# Mutating an antibody Fv against ribosomal protein uL29

The site on large ribosomal subunit protein uL29 posed a problem of charge and water. Its helices were rich in carboxylates, set beside a few hydrophobic side chains and an N-terminal loop. Such groups are costly to strip of water, so a binder must repay their burial with hydrogen bonds or salt bridges while fitting the nonpolar surface between them.

Target sequence: MTVLHVQEIRDMTPAEREAELDDLKTELLNARAVQAAGGAPENPGRIKELRKAIARIKTIQGEEGDLQENE

Starting Fv: VH: EVQLVQSGAEVKKPGESLKISCKGSGYNFIGSYIGWVRQMPGKGLEWMGIIHPDDGDTRYSPSFQGQVTISADKSISTAYLQWSSLKASDTAMYYCARLKFMGLTRSFTIWGQGTMVTVSS VL: DIQMTQSPSTLSASVGDRVTITCRASQSISDFLAWYQQRPGKAPKLLIYKASTLQSGVPSRFSGSGSGTEFTLTISSLQPDDFATYYCQHFDNDSYRITFGQGTKVEIK

Predicted structure:
Amino acid sequence: MTVLHVQEIRDMTPAEREAELDDLKTELLNARAVQAAGGAPENPGRIKELRKAIARIKTIQGEEGDLQENE
Amino acid sequence: EVQLVQSGAEVKKPGESLKISCKGSGYNFIGSYIGWVRQMPGKGLEWMGIIHPDDGDTRYSPSFQGQVTISADKSISTAYLQWSSLKASDTAMYYCARLKFMGLTRSFTIWGQGTMVTVSS
Amino acid sequence: DIQMTQSPSTLSASVGDRVTITCRASQSISDFLAWYQQRPGKAPKLLIYKASTLQSGVPSRFSGSGSGTEFTLTISSLQPDDFATYYCQHFDNDSYRITFGQGTKVEIK
């Protein structure tokens, strides 16, 4: 199951993709912190799905040229 | 301007079929799920299902699974809700709405004007 | 399944009043909650998403708060256009299920 559909990500502006990426990274850190503290997983596989969503956004940022460094 | 325009009001008899439409304009139609929401007279909002128009990924509320069919034709930016055999209890207002991912969740950002469906003997 | 229960079901208020509506989730939903306004005879309109973020074009008298299981929508000074029914809504990222609260009708006193 996909947290984010590819076309949903492509429909974002570069600023929106960066904002959602930051939110996903923060959520991943929180989920890892709960797991490290011995808490029960809220949803099995949540960390894996968050990592997939992050990777997908980064791939599309590269394809769309969001953070172009021209030199 | 971004909008969802639904087909007109329908008056039907029990047992008849019906397909109502929801046409999107002013935004990337394949960039978001489209959802269908029922509102029976004097009642609240009930989610029926969603579809992603790009690949046809469709999810139904358990209450509506097998009761309706949700479909889309991305070539004309249109989503559909259809019944094979209407019941009097299907009398309601039906909304389509754009379901957008924002802030780690999804919310209905744009709503159609609604299609009133009346089913009476 | 996650259930969303709103309170009160109906409230009476006057223009200028501060109005608070509560939505309670049957289990923690983090801040993954939206609020909608539906004026009589009209389609719903998104007011707030992610519990507290105001949608573009929504007046600043609307605010949302909460996390976990209890959420509030507040109208700081009720205006004539605010007599409407308000719905909370949750989207579950895992099941793709959507749940609405039963609604809160705000009526003129």

All structures were computed, and every effect on binding is a prediction from those models, not a measurement. Each round mutated the reference, meaning the best design so far, and was compared with it. Binder residues are marked heavy or light, and unmarked residues belong to the target. Numbering is sequential along each chain and follows no antibody scheme.

## Round 1: heavy G31I, light K50I and D94Y

Carrying these mutations, the Fv was predicted to bind far worse than the reference, and it could not be placed confidently. Light Lys50 had formed a salt bridge with Asp23, light Asp94 had hydrogen-bonded to Asn43, and heavy Gly31 had grazed Gln7, Glu8 and Asp11. Lost polar pairing or added bulk may have been responsible.

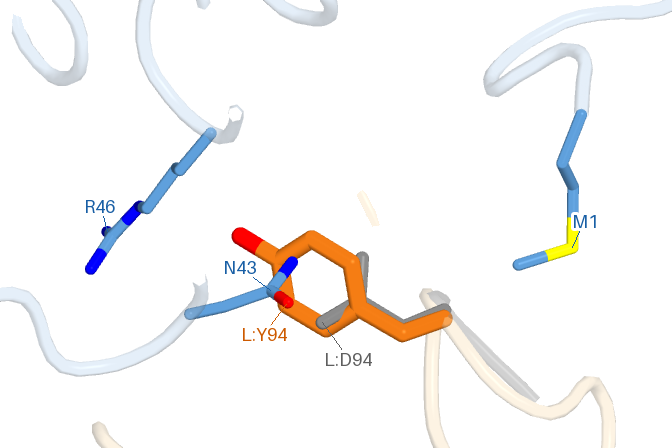
Light D94Y laid onto the earlier pose near target Met1, Asn43 and Arg46, with the old side chain gray, the new orange and target residues blue. These views use one predicted model apiece and draw its polar contacts as dashes; the text goes by what most predictions agree on, which may be fewer bonds.

## Round 2: heavy L99F and F101Y

Here the pair sharply lowered predicted binding and left no reliable pose. Heavy Phe101 had rested against Leu4 and Glu20, whereas heavy Leu99 had lacked a stable contact. A buried hydroxyl, or a loop distorted by the extra ring, could explain the loss.

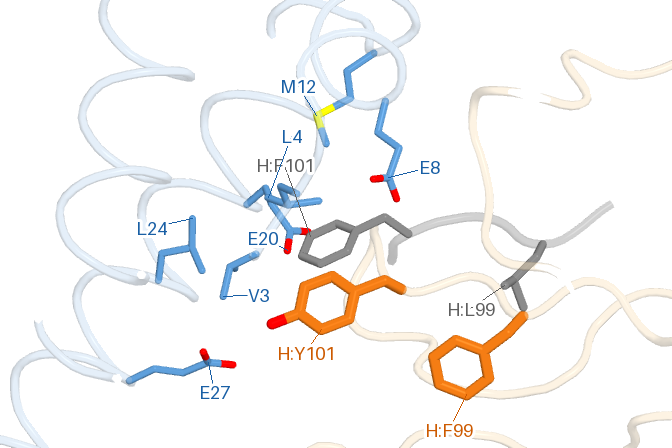
Heavy F101Y and L99F with target Leu4, Met12 and Glu20.

## Round 3: heavy D54G, D55N and R106P

This variant's modelled engagement faded greatly, and its placement was uncertain. Heavy Asp54 had touched Gln7, heavy Asp55 had hydrogen-bonded to His5, and heavy Arg106 had held Glu8 and the Val3 backbone. Proline offers neither a charge nor a hydrogen-bond donor, which plausibly contributed.

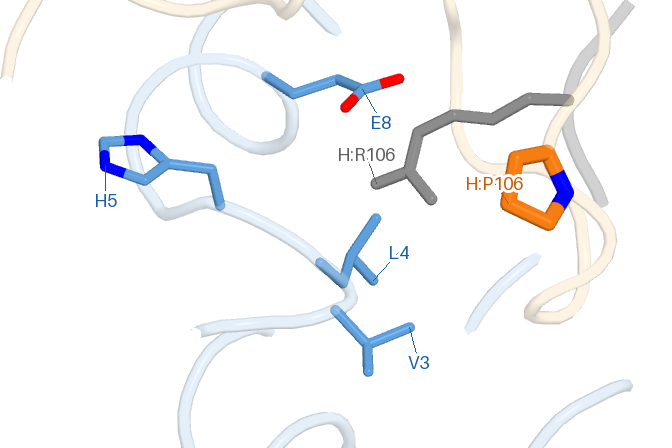
Heavy R106P with target Val3, Leu4, His5 and Glu8.

## Round 4: heavy N28S and L104F

With these mutations, recognition was expected to deteriorate. Heavy Phe104 kept Leu24 and Glu27 and reached Arg46 and Leu50, but gave up the leucine's Asp23 contact and backbone hydrogen bond to Glu20. The ring may have displaced the loop. Heavy Ser28 only brushed Asp11, where asparagine had packed.

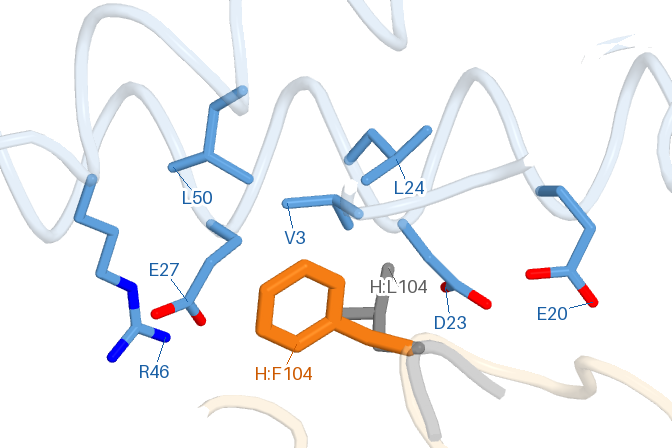
Heavy L104F with target Glu20, Leu24, Glu27, Arg46 and Leu50.

## Round 5: heavy D57E and K100R

The predicted effect was favorable, and this variant replaced the starting design as the reference. Heavy Arg100 kept the lysine's salt bridge to Glu16 and added both a salt bridge to Asp11 and a hydrogen bond to its backbone. Its broad guanidinium group probably helped it span two acids. Heavy Glu57, one methylene longer than the unengaged aspartate, hydrogen-bonded to His5, so either mutation could have contributed.

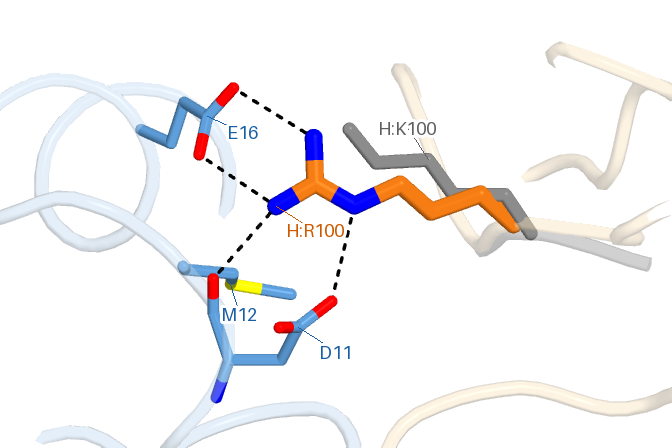
Heavy K100R with target Asp11, Met12 and Glu16.

## Round 6: heavy D55H, R98Q and M102L

The modelled interface was far poorer than that of the reference. Heavy Gln98 lost the arginine's salt bridge to Asp11, heavy Arg100 also released Asp11, and heavy Ile30 left Gln7. Heavy His55 lay more firmly against His5, while heavy Leu102, like methionine, only skimmed Glu20. The lost charge pairing probably outweighed the new packing.

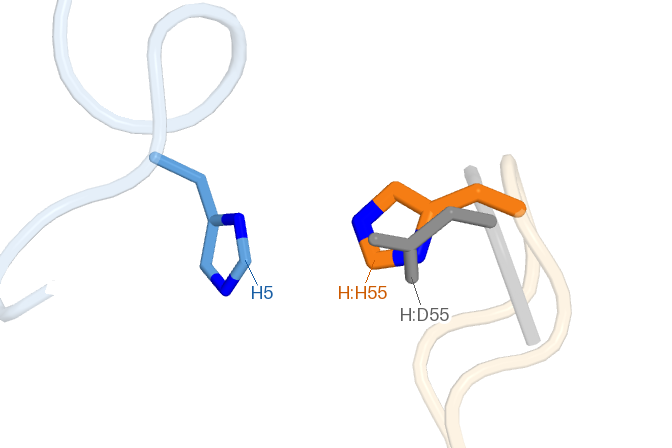
Heavy D55H with target His5.

## Round 7: heavy R100N and light N93H

Carrying both mutations, the Fv was predicted to bind worse. Short, neutral heavy Asn100 held neither Asp11 nor Glu16, and heavy Leu104 lost its backbone bond to Glu20. Light His93 traded a faint Met1 contact for packing and a hydrogen bond with Arg46, apparently too little to offset the missing salt bridges.

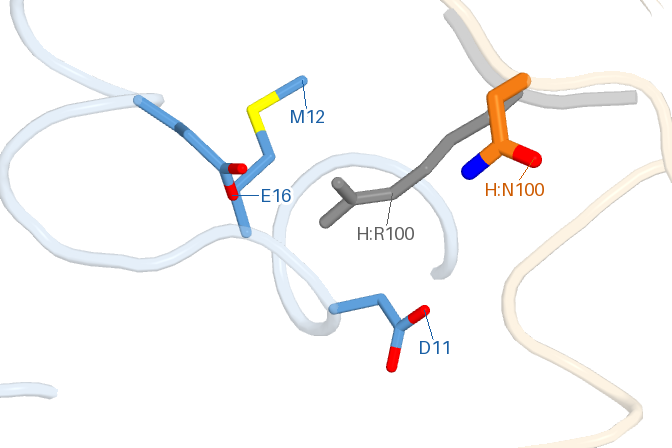
Heavy R100N with target Asp11, Met12 and Glu16.

## Round 8: heavy H52Y and L104I, light Y96K

Here the mutations raised predicted binding, and all three were carried forward. Heavy Tyr52 retained His5 and extended to Glu8, and heavy Ile104 preserved the leucine's contacts, including the backbone bond to Glu20. Light Lys96 hydrogen-bonded to the backbone of Thr2, a residue the tyrosine had only grazed. Heavy Asn28 also engaged Gln7 and Asp11. The larger ring and flexible amine may together have outweighed the losses, which included the salt bridge from light Lys50 to Asp23.

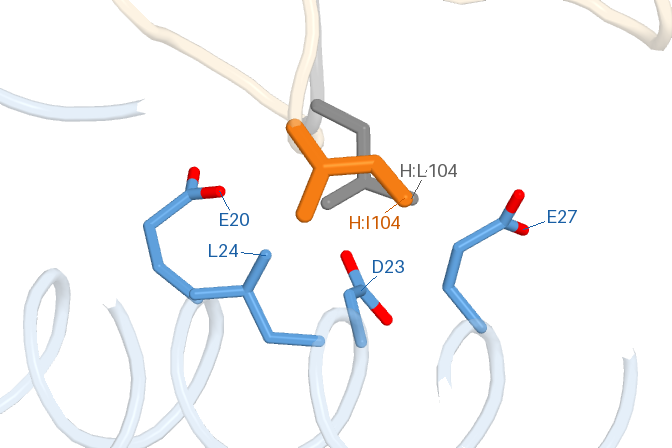
Heavy L104I with target Glu20, Asp23, Leu24 and Glu27.

## Round 9: heavy R98Y and light F32Y

Computed engagement fell steeply, and the pose shifted. Neither tyrosine held the target, whereas heavy Arg98 had paired with Asp11 and light Phe32 had brushed Glu27 and Arg46. Heavy Arg100 also lost its Asp11 bridge, as in round 6, suggesting that heavy Arg98 helped organize this charged cluster.

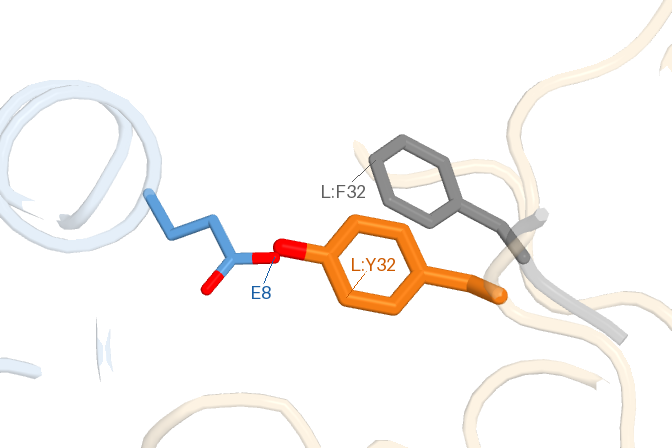
Light F32Y and target Glu8, with the old binder laid onto the new pose.

## Round 10: heavy Y52W, R100W and F101M

With this set, recognition was expected to deteriorate severely. Heavy Trp100 lay against Glu8 and Asp11 in place of the arginine's salt bridges, and heavy Arg98 lost its bridge too. Heavy Trp52 added Gln7, and heavy Met101 kept the phenylalanine's partners. Covering acids without a countercharge was a plausible cost.

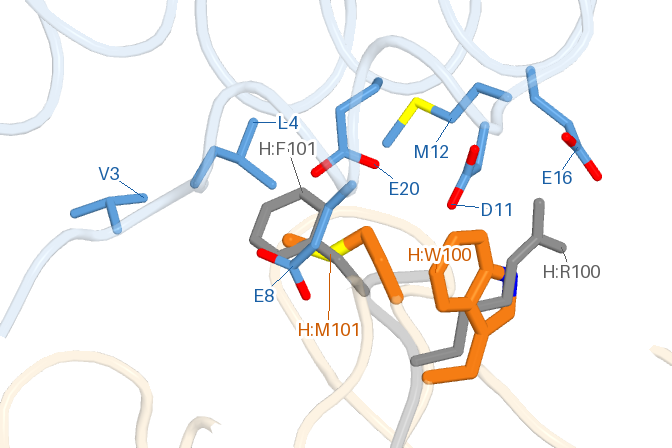
Heavy F101M and R100W with target Leu4, Asp11, Glu16 and Glu20.

## Round 11: heavy Y33R and G103R

The predicted effect was strongly detrimental. Heavy Arg33 exchanged the tyrosine's hold on His5 for a Glu8 salt bridge and a bond to the Val3 backbone. Heavy Arg103 kept the backbone bond to Glu20 and bridged to Asp23 and Glu27. These gains did not explain the result; the loss of heavy Asn28's contacts and of heavy Phe101's packing against Glu20 may have mattered more.

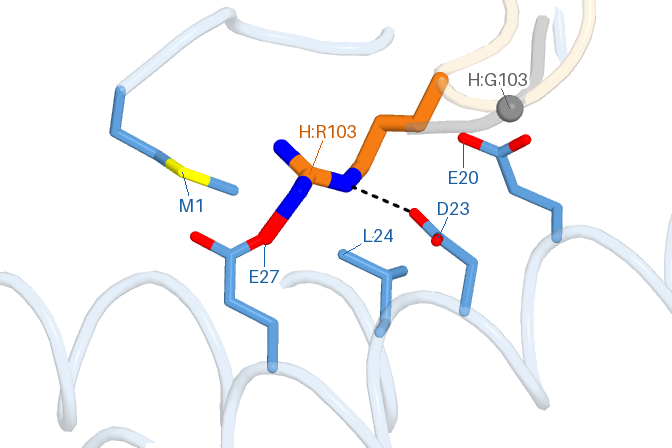
Heavy G103R with target Glu20, Asp23, Leu24 and Glu27.

## Round 12: heavy G31N and Y52R

Predicted binding was far weaker than that of the reference, with no dependable pose. Heavy Tyr52 had covered His5 and Glu8, and arginine removed that ring. As in round 1, a side chain replacing heavy Gly31 may have crowded the adjacent target helix.

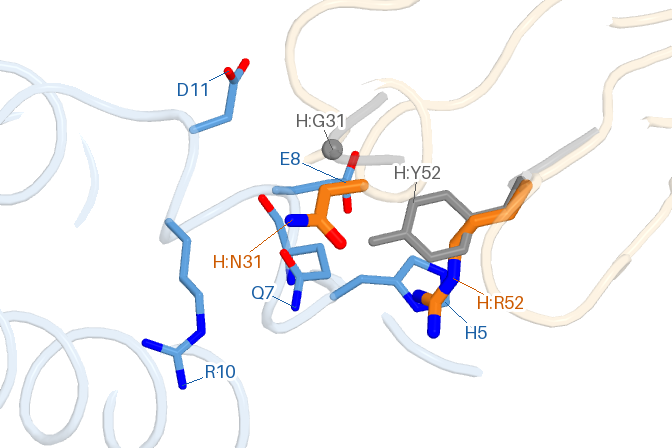
Heavy Y52R and G31N laid onto the earlier pose near target His5, Gln7, Glu8 and Asp11.

## Round 13: heavy Y33I and F101L

Carrying this pair, the Fv was predicted to bind far worse. Heavy Ile33, lacking ring and hydroxyl, lost the packing and hydrogen bond with His5 and scarcely reached Glu8. Light Lys96 also released Thr2. Heavy Leu101 still met Leu4, Met12 and Glu20, so the contacts pointed toward the lost tyrosine, although neither mutation was tested alone.

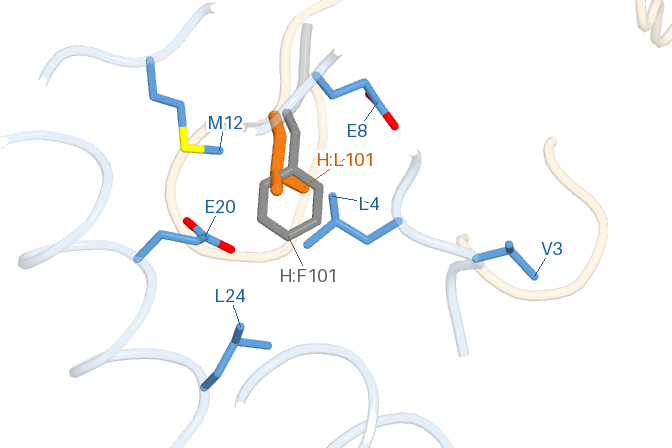
Heavy F101L with target Leu4, Met12 and Glu20.

## Round 14: heavy R106Y and T109E

Here predicted binding rose, and both mutations entered the reference. Heavy Arg106 had bonded to Glu8 and the Val3 backbone. The tyrosine instead packed against Met1, Val3 and Glu8 and hydrogen-bonded to Glu8 and the Leu4 backbone, seemingly suiting this mixed polar and nonpolar patch. Heavy Tyr33 gained Met1, Thr2 and Glu8, although heavy Glu57 lost its bond to His5. Heavy Glu109, like threonine, made no lasting contact, but an indirect contribution remained possible.

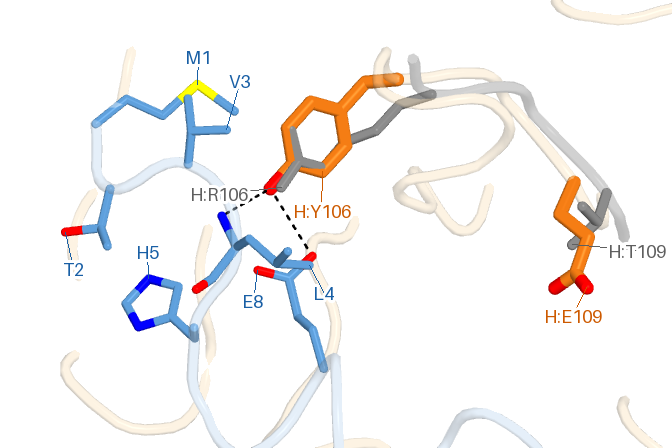
Heavy R106Y and T109E with target Met1, Val3, Leu4 and Glu8.

## Round 15: heavy I30Q, Y33I and I104Y

Modelled engagement faded sharply, and no trustworthy pose emerged. Heavy Ile30 had lacked a stable contact, but heavy Tyr33 had gripped Met1, Thr2, His5 and Glu8, and heavy Ile104 had lain along the helix from Glu20 to Glu27. Removing one ring and inserting another may have disturbed both patches.

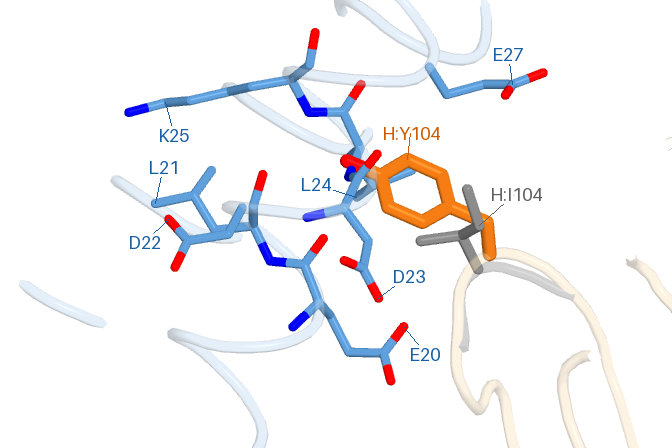
Heavy I104Y laid onto the earlier pose near target Glu20, Asp23, Leu24 and Glu27.

## Round 16: heavy Y33T and light K96R

With these mutations, recognition was expected to worsen greatly. Heavy Thr33 only grazed Glu8, probably being too short to maintain the tyrosine's N-terminal network. Light Arg96 still touched Met1 and Val3 but, despite its charge, lacked the lysine's salt bridge to Glu49.

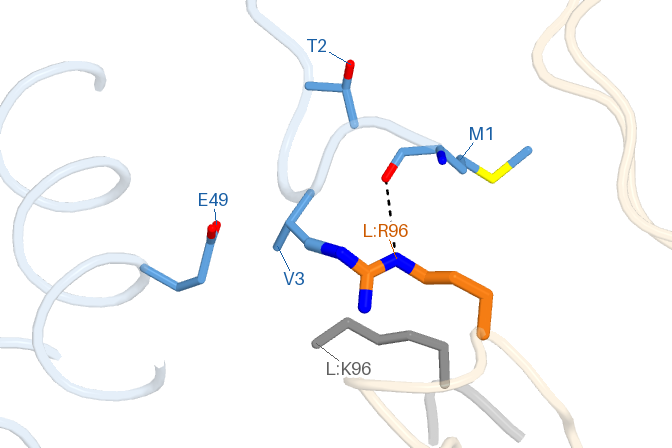
Light K96R with target Met1, Thr2, Val3 and Glu49.

## Round 17: heavy F101W and G103V

The computed effect was highly detrimental. Heavy Trp101 gained a hydrogen bond to Glu20 but lost Leu24, while heavy Val103 forfeited the glycine's backbone bond to Glu20. Heavy Arg100 also lost its Glu16 bridge, suggesting that the added bulk had reshaped the loop.

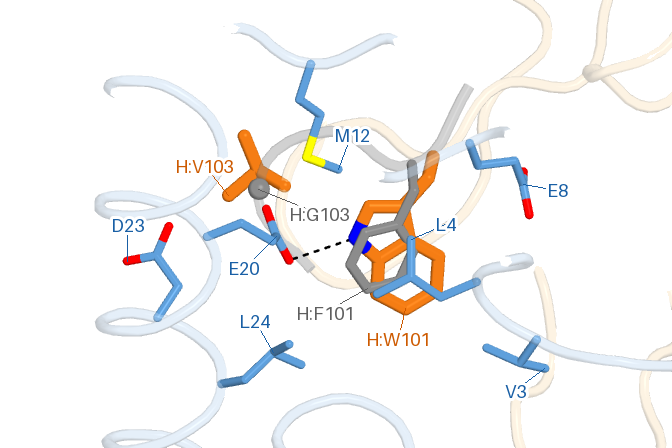
Heavy F101W and G103V with target Val3, Leu4, Glu20, Asp23 and Leu24.

## The final design and what the predictions favored

The best design came from round 14 and combined heavy H52Y, D57E, K100R, L104I, R106Y and T109E with light Y96K. It was predicted to bind far better than the start, through a confidently modelled interface.

Final Fv: VH: EVQLVQSGAEVKKPGESLKISCKGSGYNFIGSYIGWVRQMPGKGLEWMGIIYPDDGETRYSPSFQGQVTISADKSISTAYLQWSSLKASDTAMYYCARLRFMGITYSFEIWGQGTMVTVSS VL: DIQMTQSPSTLSASVGDRVTITCRASQSISDFLAWYQQRPGKAPKLLIYKASTLQSGVPSRFSGSGSGTEFTLTISSLQPDDFATYYCQHFDNDSKRITFGQGTKVEIK

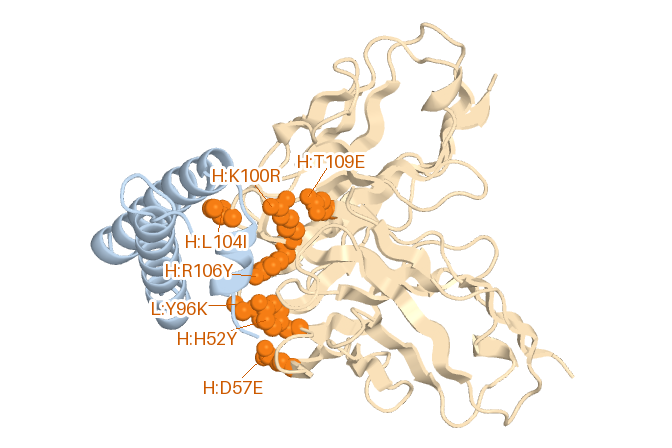
The final complex, with the target pale blue, the binder pale orange and side chains differing from the start as orange spheres.

Because mutations always came in groups, preferences at single positions remained inferences. Around the target's N-terminus, the predictions favored tyrosines at heavy 33, 52 and 106 for packing, with the first and last also supplying hydrogen bonds. Heavy Glu57 bonded to the Met1 backbone. Positive charge was favored at specific places: heavy Arg100 beside Glu16 and light Lys96 beside Glu49. Near Leu24, the preferred arrangement was phenylalanine at heavy 101, glycine at heavy 103 and a branched aliphatic residue at heavy 104, the last two offering their backbones to Glu20.

The predictions argued against replacing heavy Tyr33 or Phe101, enlarging heavy Gly31 or Gly103, and placing a ring at heavy 104. They also disfavored removing the charge at heavy 98 or 100, although the former's salt bridge was absent from the final model. Even on this acidic surface, extra arginines appeared to be no substitute for a close fit.